Effects of mutations on a minibinder against a TIGR04076 family protein

The target was a TIGR04076 family protein, with the sequence: MIEVRVVSILEKGKCPFGLKIGDTFQFDEKTPPGICHWAYVVILPFATALRFGGNIPWEEKGVCRVCCPDPNNPVVFEIRRVDK

The starting design was a 93-residue minibinder: SMLRVIRRIFALLRKAARAGVSPKAQAEFFADLDKLIADAVKSSKHPTMLYLLRGEAKALARILPGIDDPDTRRRIVDDMQRHLEDPLGPAYN

Here is the predicted structure of the unmutated complex.
Amino acid sequence: MIEVRVVSILEKGKCPFGLKIGDTFQFDEKTPPGICHWAYVVILPFATALRFGGNIPWEEKGVCRVCCPDPNNPVVFEIRRVDK
Amino acid sequence: SMLRVIRRIFALLRKAARAGVSPKAQAEFFADLDKLIADAVKSSKHPTMLYLLRGEAKALARILPGIDDPDTRRRIVDDMQRHLEDPLGPAYN
Repeated sequence: MIEVRVVSILEKGKCPFGLKIGDTFQFDEKTPPGICHWAYVVILPFATALRFGGNIPWEEKGVCRVCCPDPNNPVVFEIRRVDK
Repeated sequence: SMLRVIRRIFALLRKAARAGVSPKAQAEFFADLDKLIADAVKSSKHPTMLYLLRGEAKALARILPGIDDPDTRRRIVDDMQRHLEDPLGPAYN
């Protein structure tokens, strides 16, 4: 199971879509609700690779961090494979 | 349309994935992808999303070489395509 968590928002920003630090989502067979398309697209290759048991070569096993592309409100997500 | 571009991106990515995403296959994929996106941007209402899709397809191509099983690589590519088409098809076509 893949858990995505908002861990920070850089540039002292505020997400226009309303994401807040501590918000979490799960990635599975279905597209998760509640995140904007920009964030979804940047998370997807990492979340998908992790979900199928892969790892991200430049990150620790089973985890990575990515940032949404909004330069004024950069939301940082931690993507983690969790055992369930 | 956005769906057509996504389908073409993933056709290119499957080709690279079948070749194990060797350095040569990755370089060919990047070149073909850059050309595809540059052409699509010329007539698109959503050029920023297209550039974002280019970046994320490149990210997957950099991840896949670490996944040795060809069937696992194929399933990742197929699953990512479906997850992109579902939300982006209605929103950007």

All structures and effects on binding described here were inferred by computation, and none was measured.

Round 1 introduced L53A in helix 3 of the binder and Y92L in helix 4, and the pair was predicted to impair binding severely. L53 had only grazed target V41, while Y92 had rested against target H37. The variant could not be placed reliably on the target. Loss of the aromatic ring beside the histidine was a possible cause, but it could not be separated from the shortening of L53. The starting design remained the parent sequence.

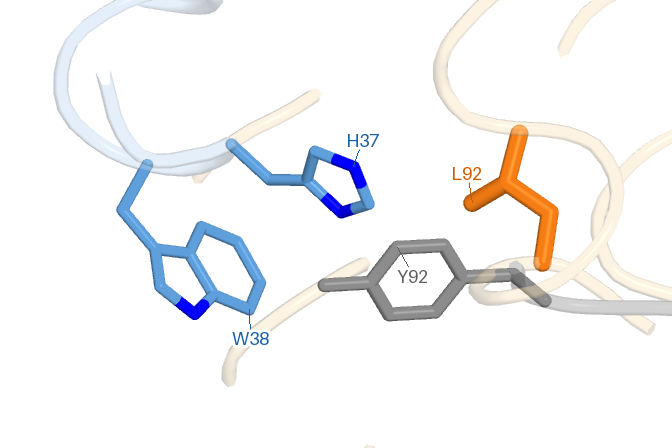
Binder mutation Y92L beside target H37 and W38, with the old side chain in gray, the new one in orange and target residues in blue. Throughout, dashed lines are the polar contacts of just the one model drawn; only those that persist from model to model count as bonds in the text.

Round 2 combined G55D in helix 3 with H83M in helix 4, and the variant was predicted to bind better. Position 55 made no consistent target contact as either residue. H83 had hydrogen-bonded to the backbone of target D28 and E29 and touched target E29, Y40 and L44. Methionine gave up those bonds, kept a main-chain hydrogen bond to target Y40, and lay against target F27, E29 and L44, a partly nonpolar site compatible with its side chain. Elsewhere, binder L52 lost contact with target V42, and binder D79 with target T48. The histidine's polar bonds appeared dispensable, although neither mutation could be credited alone. Both were carried forward in the parent sequence.

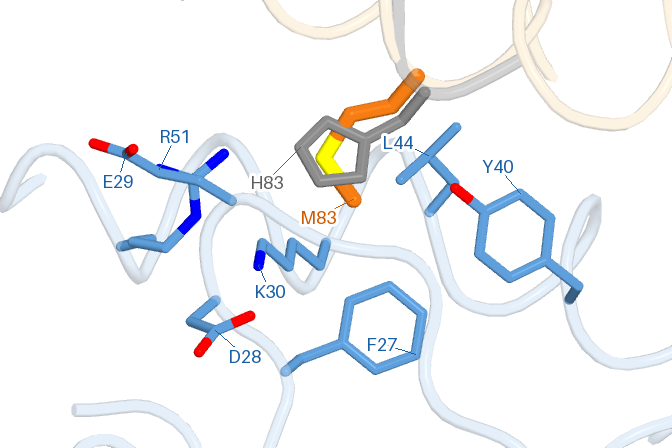
Binder mutation H83M among target F27, D28, E29, Y40 and L44.

In round 3, L60N in helix 3 and L84F in helix 4 were together predicted to be very harmful. The two leucines had covered adjacent nonpolar residues, L60 meeting target P45 and L84 meeting target L44. No dependable model of the new complex emerged. A polar amide may have suited this patch poorly, or the rigid phenyl ring may have crowded it.

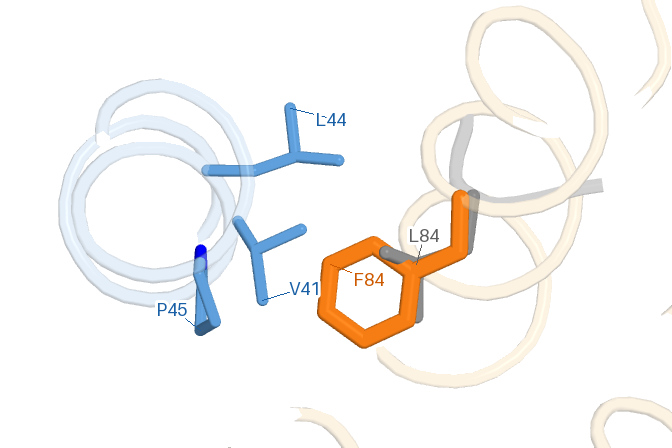
Binder mutation L84F near target V41, L44 and P45.

Round 4 paired M49T with I63M, both in helix 3, and the variant was predicted to bind far more weakly. In the parent sequence, M49 had contacted target H37 and V41, and I63 had sat against target F46 and I56. The variant's position on the target was uncertain. Threonine plausibly lacked the reach of methionine, and replacing a branched isoleucine with a flexible chain may also have loosened the fit.

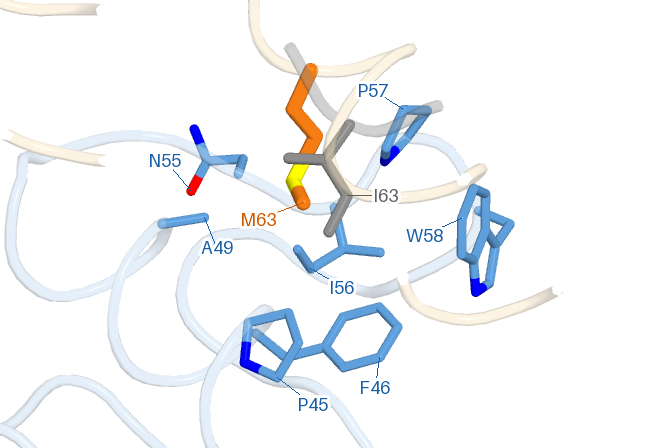
Binder mutation I63M with target P45, F46, I56 and W58.

Round 5 tested D79K alone, in helix 4, and it was predicted to impair binding. D79 had formed a salt bridge with target R51 and touched target F52. Lysine bridged to target E29 instead and lay along target T48 and F52, but brought its positive charge close to target R51. Binder R82 moved away from that arginine and lost its hydrogen bond to the backbone of target E29. The new salt bridge apparently did not compensate, which suggested that an acid suited this position better.

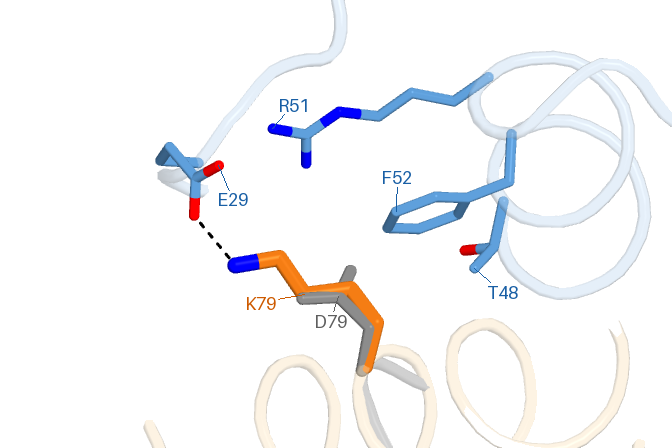
Binder mutation D79K beside target E29, T48, R51 and F52.

The mutations of round 6, M49P in helix 3 and I76F in helix 4, were expected to hurt binding greatly. M49 had reached target H37 and V41, and I76 had nestled among target T48, A49 and F52. The modelling found no convincing bound arrangement. Proline, which lacks a backbone amide hydrogen, may have disturbed the helix, and phenylalanine may have been too large for the isoleucine's site.

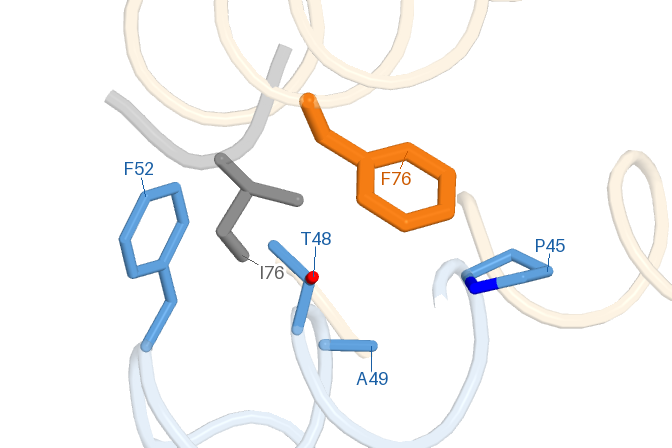
Binder mutation I76F among target P45, T48, A49 and F52.

Round 7 combined L84F with Y92T, both in helix 4, and the variant was predicted to bind much worse. The original residues had contacted target L44 and H37, respectively, and their replacements could not be positioned with confidence. This was the second large predicted loss involving L84F and the second involving removal of the ring at position 92. Both changes were therefore suspect, though neither had been isolated.

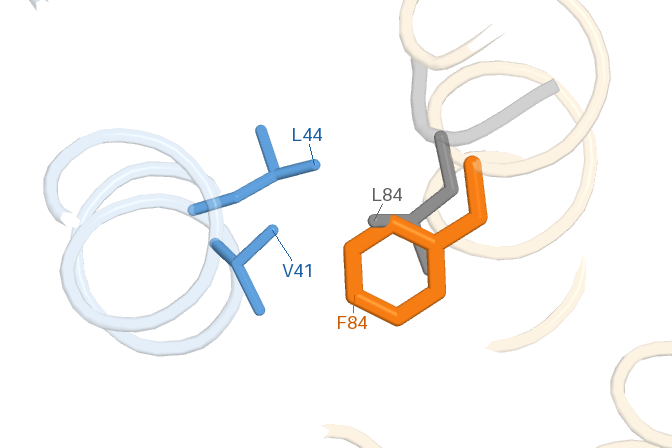
Binder mutation L84F next to target V41 and L44.

In round 8, L53F and Y92A were predicted to be strongly harmful. The pair added bulk where L53 had barely reached target V41 and removed the ring that had met target H37. No trustworthy complex was obtained. The outcome was again consistent with a need for an aromatic residue at position 92, although an effect of the larger residue at 53 could not be excluded.

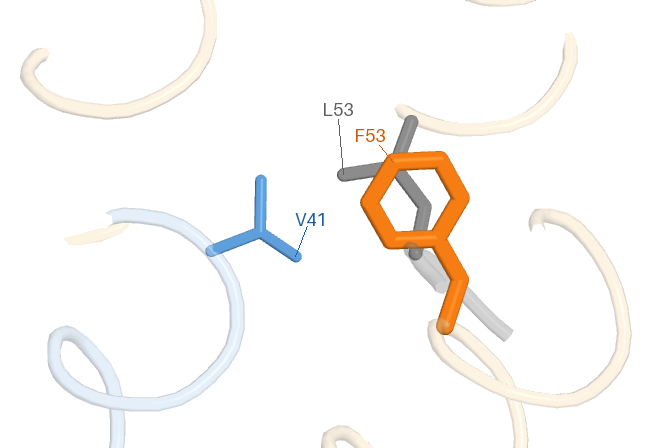
Binder mutation L53F near target V41.

Round 9 made the single mutation E56S in helix 3, which was predicted to improve binding. Glutamate had lain across target V41, V42 and P45, a nonpolar surface that offered no partner for its charge. Serine retained contact with target V41 and P45 and added a hydrogen bond to the backbone of that valine. Binder A59 also came into contact with target P45. A small, uncharged hydrogen-bonding residue probably let the helices fit together more closely. E56S joined G55D and H83M in the parent sequence.

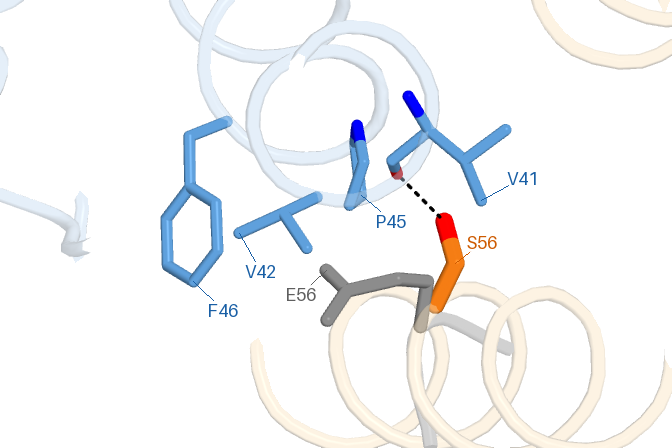
Binder mutation E56S with target V41, V42, P45 and F46.

Round 10 introduced L52I in helix 3 and I76V in helix 4, and the pair was predicted to be harmless but of no benefit. I52 kept the leucine's contacts with target W38 and P69 and added target V41. V76 still met target T48, A49 and F52, and binder I63 gained target P45. Both sites seemed to accept a similar aliphatic side chain. The parent sequence was retained.

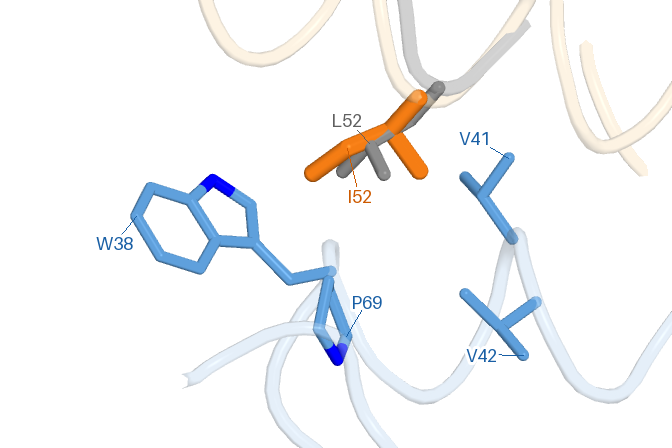
Binder mutation L52I among target W38, V41, V42 and P69.

The round 11 variant, carrying L53I and Y92F, was predicted to bind about as well as the parent sequence and was not adopted. L53 had by now been in contact with target V41, which isoleucine only brushed. F92 stayed against target H37 and also reached target W38, while binder M49 and L52 gained nonpolar contacts nearby. Set beside the earlier leucine, threonine and alanine variants, this suggested that the ring at position 92 mattered more than the hydroxyl.

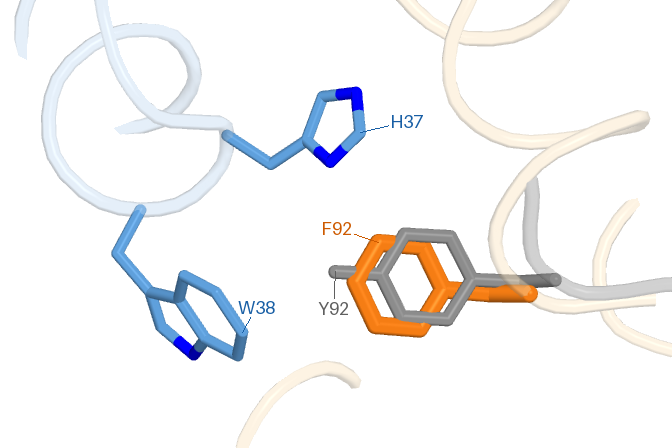
Binder mutation Y92F beside target H37 and W38.

In round 12, M83P alone was predicted to impair binding severely. M83 had leaned on target L44 and made a main-chain hydrogen bond to target Y40, whereas the proline variant had no well-defined placement. Proline restricts the backbone and interrupts helical hydrogen bonding, so it probably distorted helix 4 just where the main chain met the target.

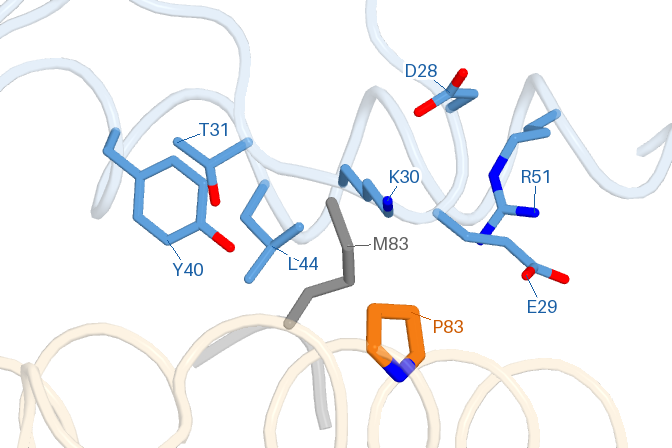
Binder mutation M83P near target D28, E29, Y40 and L44.

Round 13 combined M80F and M83G in helix 4, and predicted binding was essentially unchanged. F80 covered target L44 and P45, as methionine had. G83 no longer touched target L44 but preserved the main-chain bond to target Y40, and several surrounding contacts shifted. The backbone at position 83 thus seemed more important than its side chain, although the larger F80 may have compensated. Neither mutation was kept.

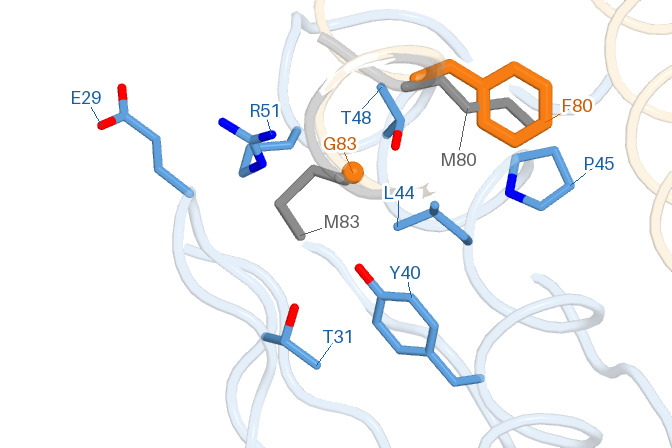
Binder mutations M80F and M83G with target E29, Y40, L44 and P45.

Round 14 tested M49K with I63V, and the variant was predicted to bind more weakly. V63 maintained the isoleucine's contacts with target F46 and I56, but K49 lost target H37 and V41 and found no stable partner. Binder L53, P87 and L88 also lost their contacts with target V41, Y40 and H37, respectively, although binder M83 and P90 gained contact with target Y40. This pattern pointed to the charged residue at position 49 as the likelier cause.

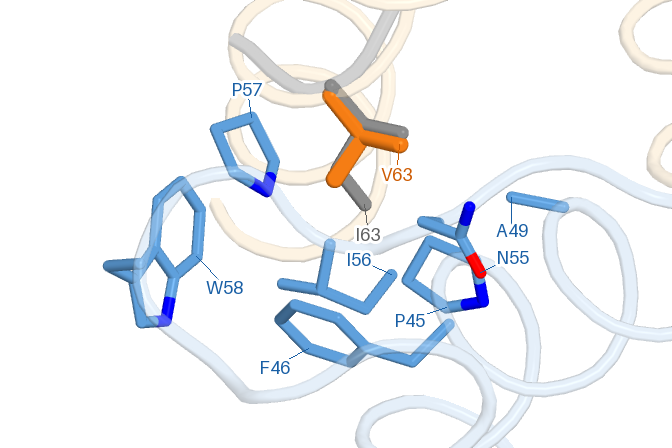
Binder mutation I63V near target P45, F46, I56 and W58.

In round 15, S56Y and D79Y were expected to hurt binding greatly. Y56 spread over target V41, V42 and P45 without the serine's hydrogen bond. Y79 touched target T48, R51 and F52 and hydrogen-bonded to the backbone of target D28, but the salt bridge was gone. Binder A59 and L60 lost target P45, and binder loop residue I67 lost target G54. The bulky rings may have propped helix 3 away from the target, compounding the loss of the charge pair.

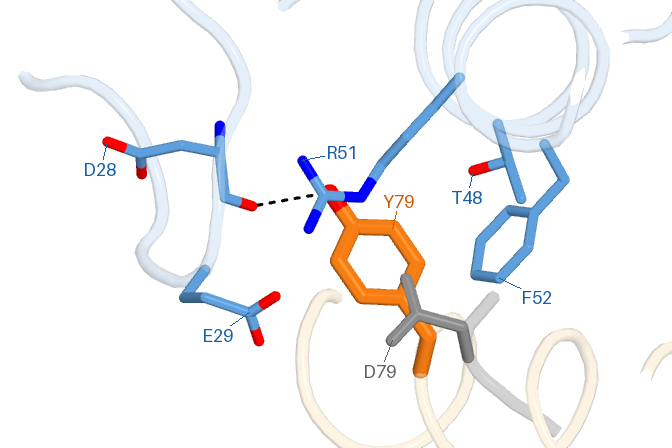
Binder mutation D79Y beside target D28, T48, R51 and F52.

Round 16 paired M49V with S56I, and the variant was predicted to bind far worse. Its bound orientation was too uncertain to define new contacts. Valine may have been too short to span target H37 and V41 as methionine had, and isoleucine had no hydroxyl to offer the backbone of target V41. Both residues are also branched close to the main chain, which may have strained the fit of helix 3.

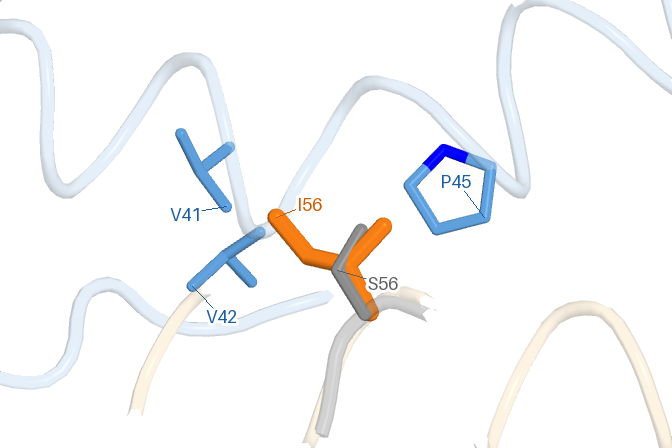
Binder mutation S56I, with the variant overlaid on the pose of the parent sequence, near target V41, V42 and P45.

Round 17 introduced R75N in helix 4, which was predicted to be neutral and was not retained. Arginine and asparagine both rested against target F52. Neither a long side chain nor a positive charge appeared necessary for that contact.

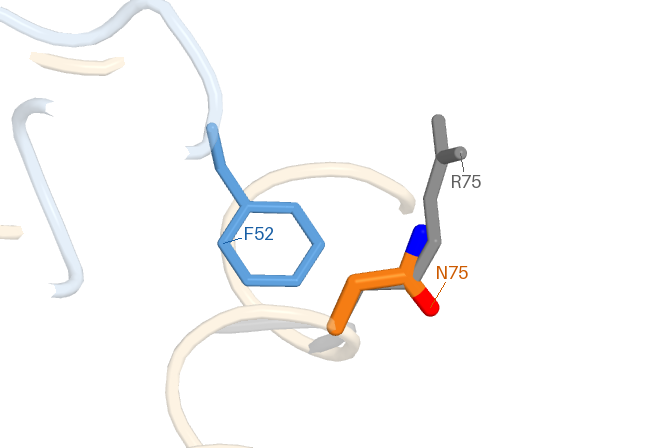
Binder mutation R75N next to target F52.

In round 18, T48N in helix 3 of the binder was predicted to be harmless, with no gain. Threonine had touched target W38, whereas asparagine made no lasting contact. Binder M49 picked up target W38, and binder L52 gained target V41 and V42, which may have offset the loss. The parent sequence stayed as it was.

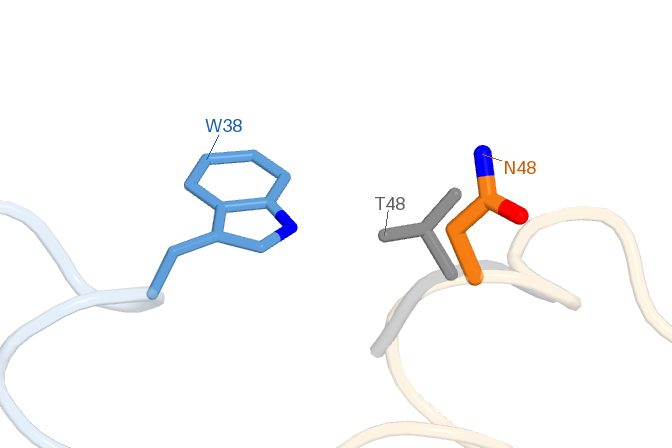
Binder mutation T48N next to target W38.

The best design overall came from round 9, carried G55D, H83M and E56S, and was predicted to bind far more tightly than the starting design. Its sequence was: SMLRVIRRIFALLRKAARAGVSPKAQAEFFADLDKLIADAVKSSKHPTMLYLLRDSAKALARILPGIDDPDTRRRIVDDMQRMLEDPLGPAYN

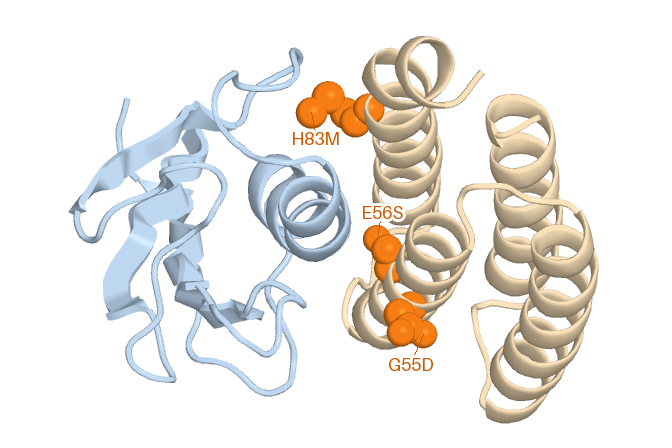
The whole final complex, with the target in pale blue, the binder in pale orange and the side chains changed by G55D, E56S and H83M as orange spheres.

Taken together, the predictions favored a largely nonpolar face on binder helices 3 and 4, laid along the target surface from H37 to F52. On the binder, this meant methionine at 49, aliphatic residues at 52, 60, 63, 76 and 84, methionine or phenylalanine at 80, and an aromatic ring at 92, although these preferences rested on paired mutations. Single mutations gave clearer support to a small serine at 56, bonded to the backbone of target V41, and to aspartate at 79, opposite target R51. At 83, the models favored an undistorted main chain able to bond to target Y40, while binder positions 48 and 75 tolerated asparagine. The predictions argued against proline at 83 and lysine at 79. Less directly, they also disfavored bulky residues at 56, phenylalanine at 76 or 84, a polar residue at 60, short or charged residues at 49, and removal of the ring at 92.